The target is Glycoprotein 3, from bacteria.

Target sequence: MSDNTIPEYLQPALAQLEKARVAHLENARLMDETVTAIERAEQEKNALTQADGNDADDWRTAFRAAGGVLSDELKQRHIERVARRELVQEYDNLAVVLNFERERLKGACDSTATEPPRESWRLNSLRKR

Starting minibinder sequence: SSEAFYQSDGSAMLAEAKVLSKELEAEVAKELEGVEGEEGEELFEERVTRLLVKPLWKSIIKKMREHRKWAKLEEAAQ

In silico complex, binder last:
Amino acid sequence: MSDNTIPEYLQPALAQLEKARVAHLENARLMDETVTAIERAEQEKNALTQADGNDADDWRTAFRAAGGVLSDELKQRHIERVARRELVQEYDNLAVVLNFERERLKGACDSTATEPPRESWRLNSLRKR
Amino acid sequence: SSEAFYQSDGSAMLAEAKVLSKELEAEVAKELEGVEGEEGEELFEERVTRLLVKPLWKSIIKKMREHRKWAKLEEAAQ
Repeated sequence: MSDNTIPEYLQPALAQLEKARVAHLENARLMDETVTAIERAEQEKNALTQADGNDADDWRTAFRAAGGVLSDELKQRHIERVARRELVQEYDNLAVVLNFERERLKGACDSTATEPPRESWRLNSLRKR
Repeated sequence: SSEAFYQSDGSAMLAEAKVLSKELEAEVAKELEGVEGEEGEELFEERVTRLLVKPLWKSIIKKMREHRKWAKLEEAAQ
């Protein structure tokens, strides 16, 4: 018979290690999601900023060439430019929040990665003489 | 993949715990020969537990870091 089970007196310590393992995986998952969201926010912001970079001068030039007459085309182009600028601001706001969360998660991951669960240390401390 | 990493279970930890606990019990039992009764049993259990937790946790963390590293490299490769 090769039934090899873990002794019962070790089960509390292993339960704490399993709880810590699950917590570490969850923190790693949240960290990776946060990093991905930051990268996407930057990519979307950069695309919007690049699209707006030359469009403002082109729009003003066309508006002046039309003698200040606001055609439906110019009106629509302006609305799209305003929308892009508003979204850039929203991506900046999002990045601030996501970077705070990233720093919080980094601290949590580093803490769990460097120390074993403390319940086992308390047992050893109580018996230490 | 990253999804496989986040959903990994504790079976590897338990398998390593089985091997390591058996080794540590044999080692501590030899160290405590001649200490009898309930005091000897308490010392045995305390020492095995103390000697198990830290190296097992370090091994688990190392394996999780390597698994995550490889999962990210696979995603970056396409």

Every structure and effect described here comes from computational prediction, and no binding was measured.

Trial 1 substitutes V to W at position 48 of the binder, and the predicted effect is strongly negative. In the starting design, which is the first baseline, V48 sits in helix 3 and packs against the target's Y9 and L10. With tryptophan there, the binder no longer has a reliably predicted placement on the target. The likely reason is size: a large, rigid indole needs much more room than valine. The substitution is dropped.

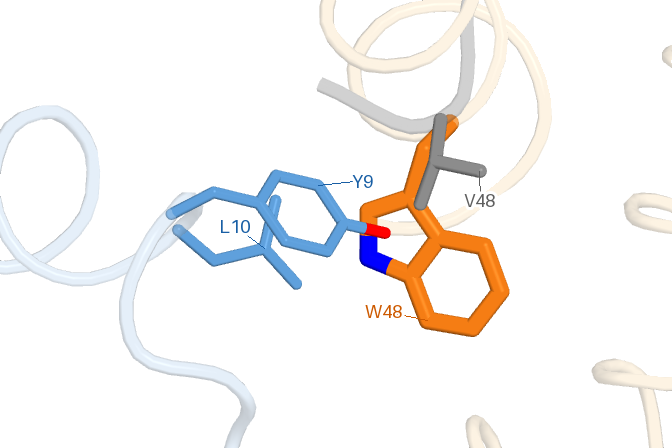
V to W at binder position 48, overlaid on the baseline pose, with the old side chain in gray, the new one in orange and the target's Y9 and L10 in blue. In every panel, a dashed line is a polar contact in that particular model; some don't hold up in repeat predictions, and the text doesn't count them.

Trial 2 combines S to T at position 21 with F to N at position 44, and together they are predicted to diminish binding sharply. The binder's S21, in helix 2, only grazes the target's P7 and L10, while its F44, in helix 3, rests against the target's Y9. The variant has no dependable pose from which to read new contacts. Trading an aromatic ring for a small polar amide could remove useful packing, and threonine's branch could crowd its neighbors, but the two effects cannot be separated. Neither substitution is kept.

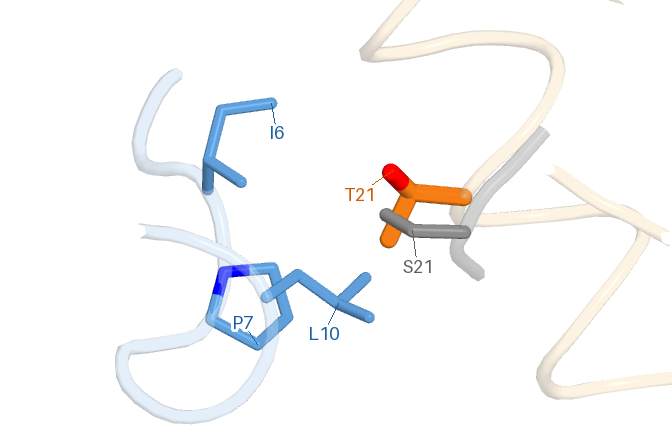
S to T at binder position 21, with the target's I6, P7 and L10.

Trial 3 makes two substitutions in helix 3, E to R at position 45 and V to L at position 48, with essentially no predicted change. Arginine packs on the target's Y9 as glutamate did, which suggests that this contact depends more on the side chain's carbon stem than on its charge. Leucine keeps valine's contact with Y9 but loses the target's L10, and the hydrogen bond from the binder's E25 to Y9 also disappears. Position 48 thus seems to accept a modestly larger aliphatic residue, though the baseline stays as it is.

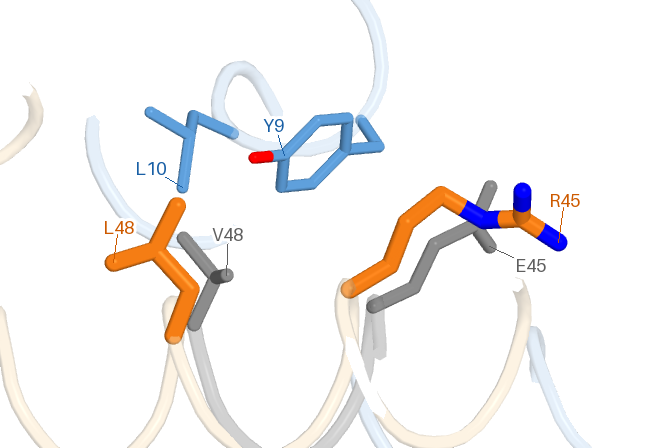
V to L at binder position 48 and E to R at position 45, with the target's Y9 and L10.

Trial 4 pairs M to W at position 64 with R to S at position 68, for a large predicted loss. In the baseline, the binder's M64 lies against the target's R21, H24 and L25. The binder's R68, in the loop after helix 3, packs on the target's A28 and forms a salt bridge with its D32. The variant cannot be placed with any certainty. Tryptophan may be too bulky for a space that flexible methionine fills, or the loss of arginine may matter, and this trial alone cannot say which. The baseline is unchanged.

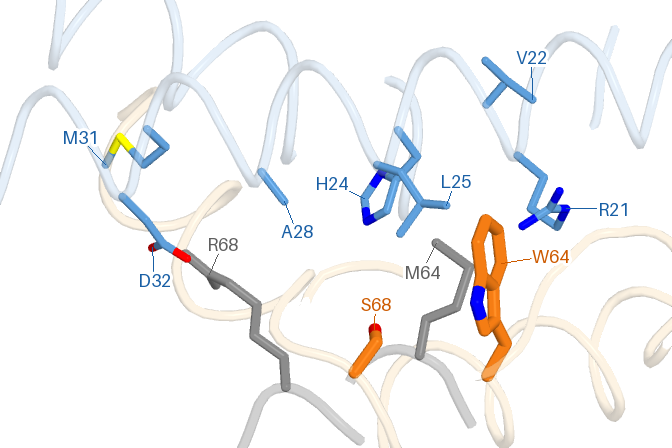
M to W at binder position 64 and R to S at position 68, overlaid on the baseline pose, with target residues including R21, H24, L25, A28 and D32.

Trial 5 introduces A to L at position 17 and F to L at position 44. The predicted effect is again strongly negative. The binder's A17, in helix 2, packs on the target's L14, and its F44 on the target's Y9, but the variant yields no trustworthy pose. Where alanine already reaches the target, there may be no room for leucine. This is also the second large predicted loss involving F44, although each came with another substitution, so the ring's importance remains a suspicion. Both substitutions are discarded.

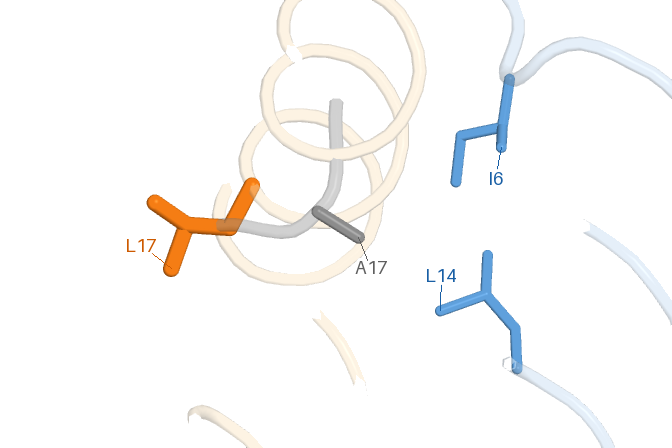
A to L at binder position 17, overlaid on the baseline pose, with the target's I6 and L14.

Trial 6 changes I to F at position 60, which is predicted to boost binding. Isoleucine at this helix 3 position packs only on the target's R21, whereas phenylalanine reaches H24 and L25 as well. A flat ring can lie against arginine, histidine and leucine side chains alike, so it plausibly covers surface that isoleucine left open. Nearby, the binder's W57 gains packing on the target's A113 and T114, while the binder's M13 and M64 lose touch with the target's E18 and R21, respectively. The F60 design becomes the baseline.

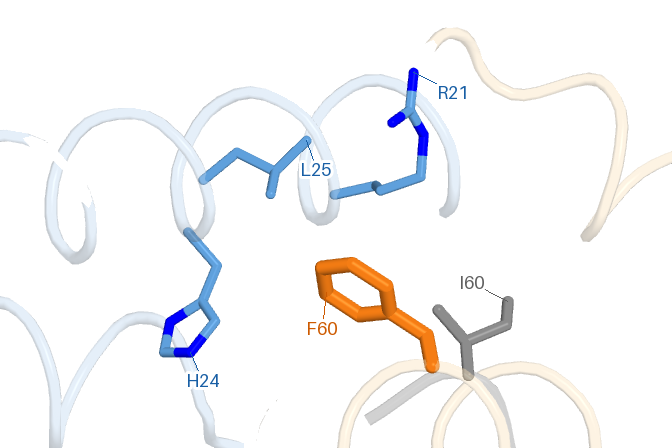
I to F at binder position 60, with the target's R21, H24 and L25.

Trial 7 substitutes G to R at position 10, and the result is a predicted loss. The binder's G10, in the loop between helices 1 and 2, makes only faint contact with the target's E18 and R21. Arginine forms a salt bridge with E18, which looks attractive in isolation. However, the binder's Y6 gives up its packing on the target's A28 and R29 and its hydrogen bond to D32, and contacts E18 and R21 instead. Glycine allows backbone shapes that other residues resist, so replacing it may reshape the loop and pull helix 1 from a better position. G10 stays.

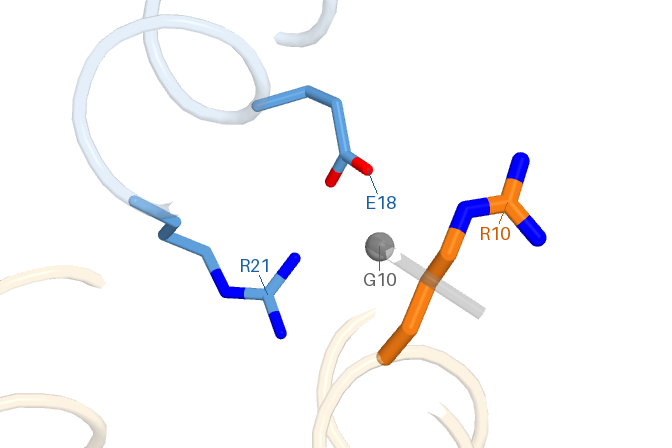
G to R at binder position 10, with the target's E18 and R21.

Trial 8 combines M to V at position 64 with R to S at position 68, and the predicted effect is positive. Methionine packed on the target's H24 and L25, while valine touches only H24. Serine replaces arginine's salt bridge to the target's D32 with a hydrogen bond. Elsewhere, the binder's V53 gains packing on the target's E115, its I61 on H24, and the backbone of its K69 forms a hydrogen bond with D32.

Shorter side chains may let this end of the binder settle closer, though neither substitution can take the credit alone. Since S68 also appeared in trial 4, tryptophan now looks the likelier cause of that loss, with the caveat that position 60 has changed since. V64 and S68 join F60 in the baseline.

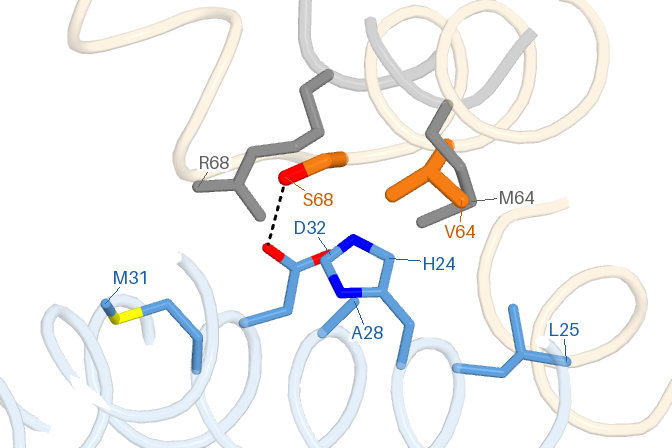
M to V at binder position 64 and R to S at position 68, with the target's H24, L25, A28, M31 and D32.

Trial 9 makes E to P at position 38 and E to Q at position 41, leaving predicted binding about level. Both lie early in helix 3. The binder's E38 just brushes the target's R129, and P38, E41 and Q41 make no consistent contact. A backbone hydrogen bond between the binder's K54 and the target's E115 is lost at no evident cost. These positions appear peripheral, and the substitutions are not adopted.

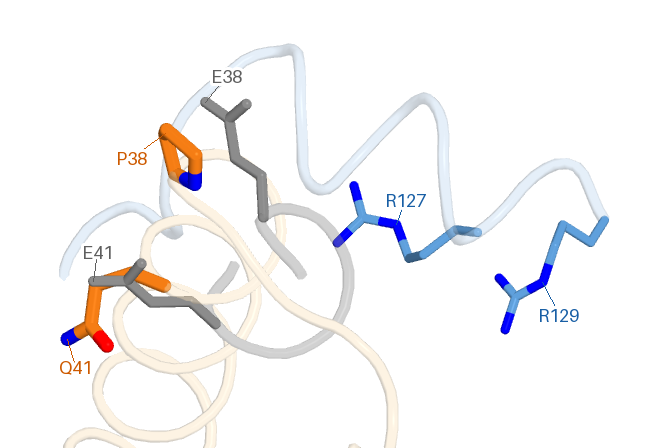
E to P at binder position 38 and E to Q at position 41, with the target's R127 and R129.

Trial 10 brings together E to K at position 25 and F to H at position 60, and the predicted effect is neutral. The binder's E25 hydrogen-bonds to the target's Y9, whereas lysine only skims P7 and Y9. Histidine gives up phenylalanine's packing on the target's H24 and L25, but still packs on R21 and adds a hydrogen bond to its backbone. The binder's T49 gains contact with the target's L10, and the K54 bond to the target's E115 drops out. A polar ring may make up in hydrogen bonding what it loses in coverage, though the paired substitution blurs that reading. The baseline holds.

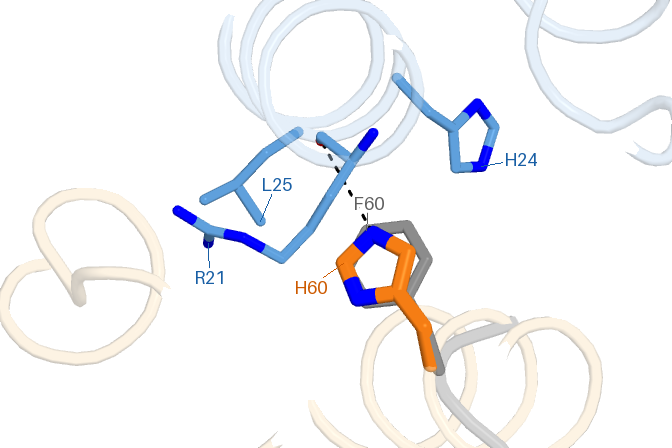
F to H at binder position 60, with the target's R21, H24 and L25.

Trial 11 changes E to I at position 38 and E to D at position 42, with neither a predicted gain nor a loss to speak of. Isoleucine loses the faint contact with the target's R129. Aspartate forms a salt bridge with the target's R122, where glutamate had no lasting partner. Charge pairs at the edge of an interface compete with water and often add little, which may be the case here. Neither substitution is carried forward.

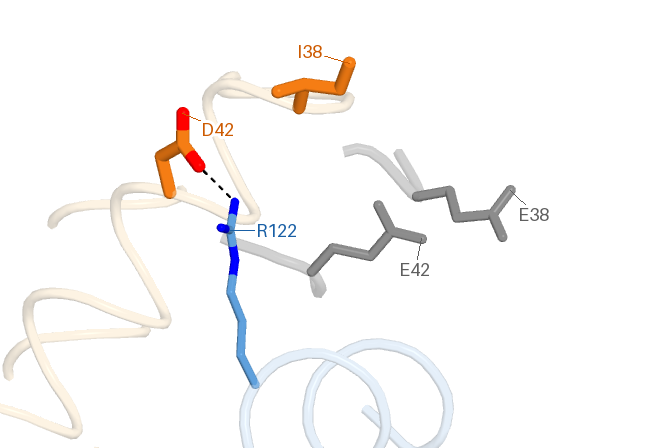
E to D at binder position 42 and E to I at position 38, with the old binder overlaid on the new pose and the target's R122 shown.

Trial 12 substitutes I to E at position 61 and is predicted to diminish binding. The binder's I61, in helix 3, packs on the target's H24 and A113, while glutamate retains only A113. A close approach between like charges, the binder's R50 and the target's R118, also disappears without rescuing the design. A plausible cause is the cost of drawing a carboxylate out of water into a packing site with no salt bridge to compensate. I61 is retained.

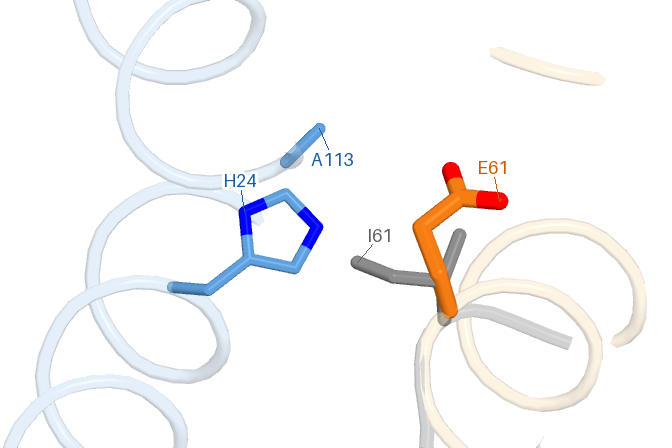
I to E at binder position 61, with the target's H24 and A113.

Trial 13, K to R at position 69, makes little predicted difference. In helix 4, either residue forms a salt bridge with the target's E39 and a backbone hydrogen bond with its D32. Both offer a long, positively charged side chain, which is presumably what E39 needs. The bond between the binder's K54 and the target's E115 is again lost without apparent consequence. The baseline keeps lysine.

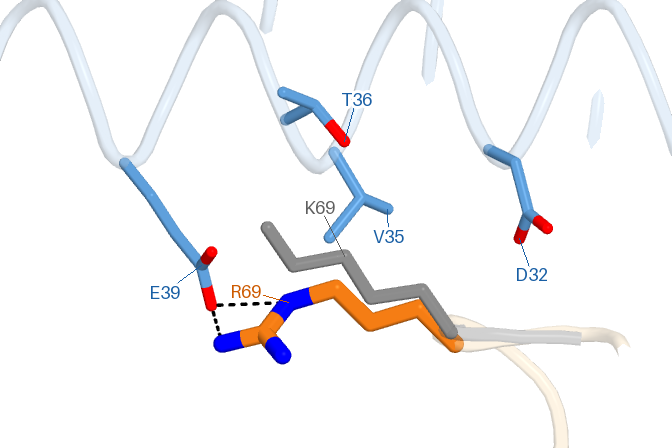
K to R at binder position 69, with the target's D32, V35, T36 and E39.

Trial 14 changes I to L at position 61, and predicted binding is about the same. Leucine packs on the target's A113 but not H24, just as glutamate did in trial 12. Because the same contact goes missing with different outcomes, glutamate's loss is better attributed to its charge or polarity than to the absence of H24 packing. Isoleucine stays in the baseline.

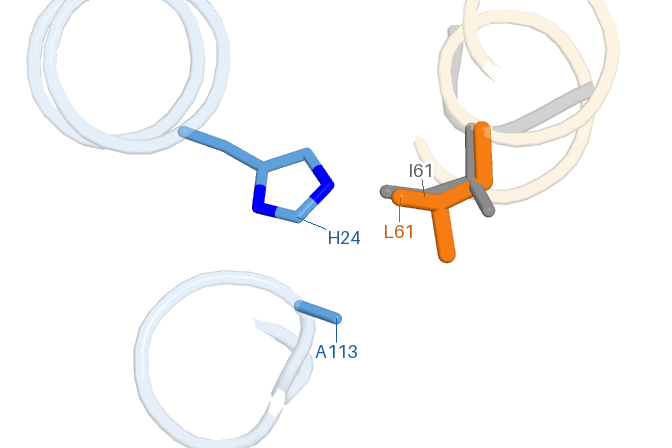
I to L at binder position 61, with the target's H24 and A113.

Trial 15 pairs V to A at position 53 with L to M at position 56, and the predicted loss is large. Both baseline residues, in helix 3, pack on the target's L17, and V53 also touches its E115. The variant has no well-defined predicted pose. Alanine may leave a cavity, and methionine may fit less snugly than branched leucine, but their shares of the loss are unknown. Both are dropped.

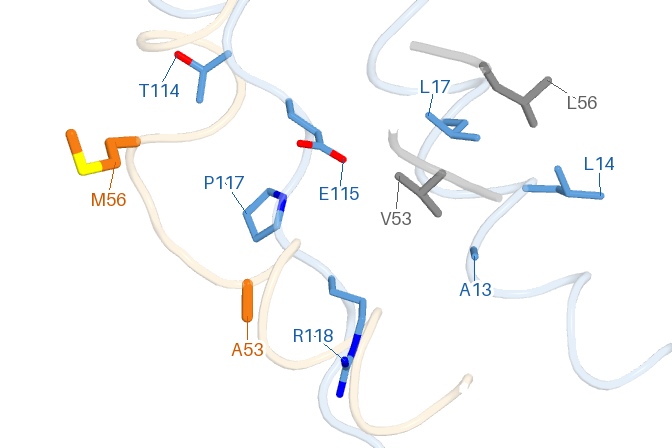
V to A at binder position 53 and L to M at position 56, overlaid on the baseline pose, with target residues including L14, L17 and E115.

Trial 16 makes F to V at position 60 and S to R at position 68, which together are predicted to diminish binding greatly. Valine packs on the target's R21 but no longer reaches H24 or L25. Arginine packs on the target's A28 and M31, losing serine's hydrogen bond to D32 without restoring the earlier salt bridge.

The whole pose shifts. The binder's F5 leaves the target's L25, and its D9 loses a backbone hydrogen bond to R21. New contacts, from the binder's M13 to the target's E18 and from its W57 to E115 and P117, do not appear to compensate. Valine resembles the original isoleucine in lacking a ring, but the returning arginine may share responsibility. The baseline is kept.

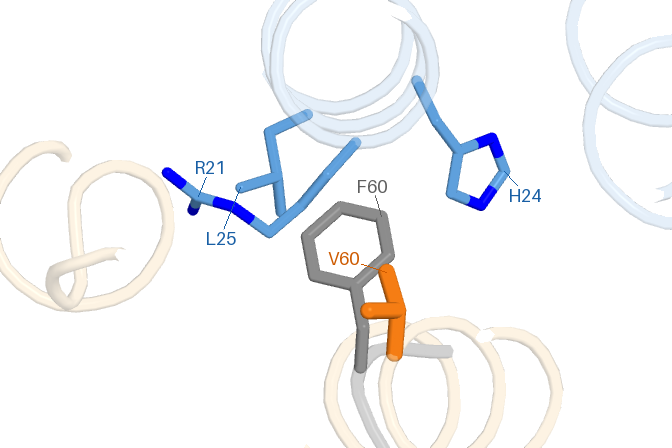
F to V at binder position 60, with the target's R21, H24 and L25.

The best design overall is the one from trial 8, carrying I to F at position 60, M to V at position 64 and R to S at position 68. Its interface is confidently modelled, and it shows a large predicted gain over the start.

Final sequence: SSEAFYQSDGSAMLAEAKVLSKELEAEVAKELEGVEGEEGEELFEERVTRLLVKPLWKSFIKKVREHSKWAKLEEAAQ

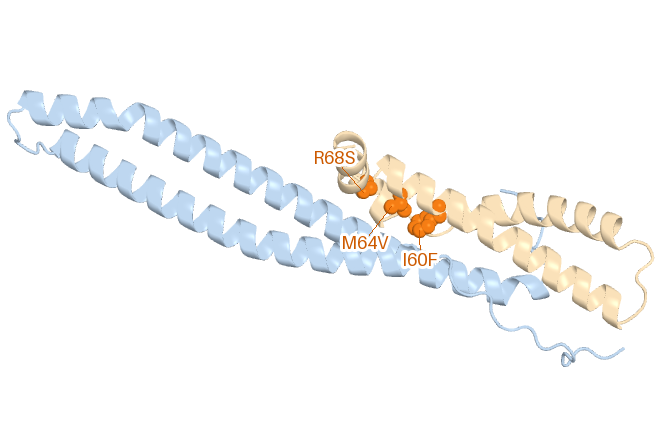
The final complex, with the target in pale blue, the binder in pale orange and the side chains that differ from the start as orange spheres.

For this target, the predictions favor a binder whose helix 3 presents closely fitted, mostly nonpolar side chains. The binder's V48 and L52 cover the target's L10, and its V53 and L56 cover L17. Its W57, never varied, bridges the target's L17 to H24 stretch and the A113 to P116 segment. Position 60 does best with a ring against the target's R21, with phenylalanine also reaching H24 and L25, and position 61 suits isoleucine or leucine. Compact V64 and S68 are favored as a pair, followed by a positive residue at position 69 facing the target's E39. Glycine at binder position 10 appears to help keep Y6 against the target's A28, R29 and D32.

The predictions argue against tryptophan at binder position 48 and probably 64, glutamate at 61, and arginine at 10. Paired substitutions also suggest caution about enlarging A17, replacing F44, disturbing V53 and L56, or combining a small residue at 60 with arginine at 68. Changes at positions 38, 41 and 42 offer little, and neither new salt bridge, to the target's E18 or R122, came with a predicted gain.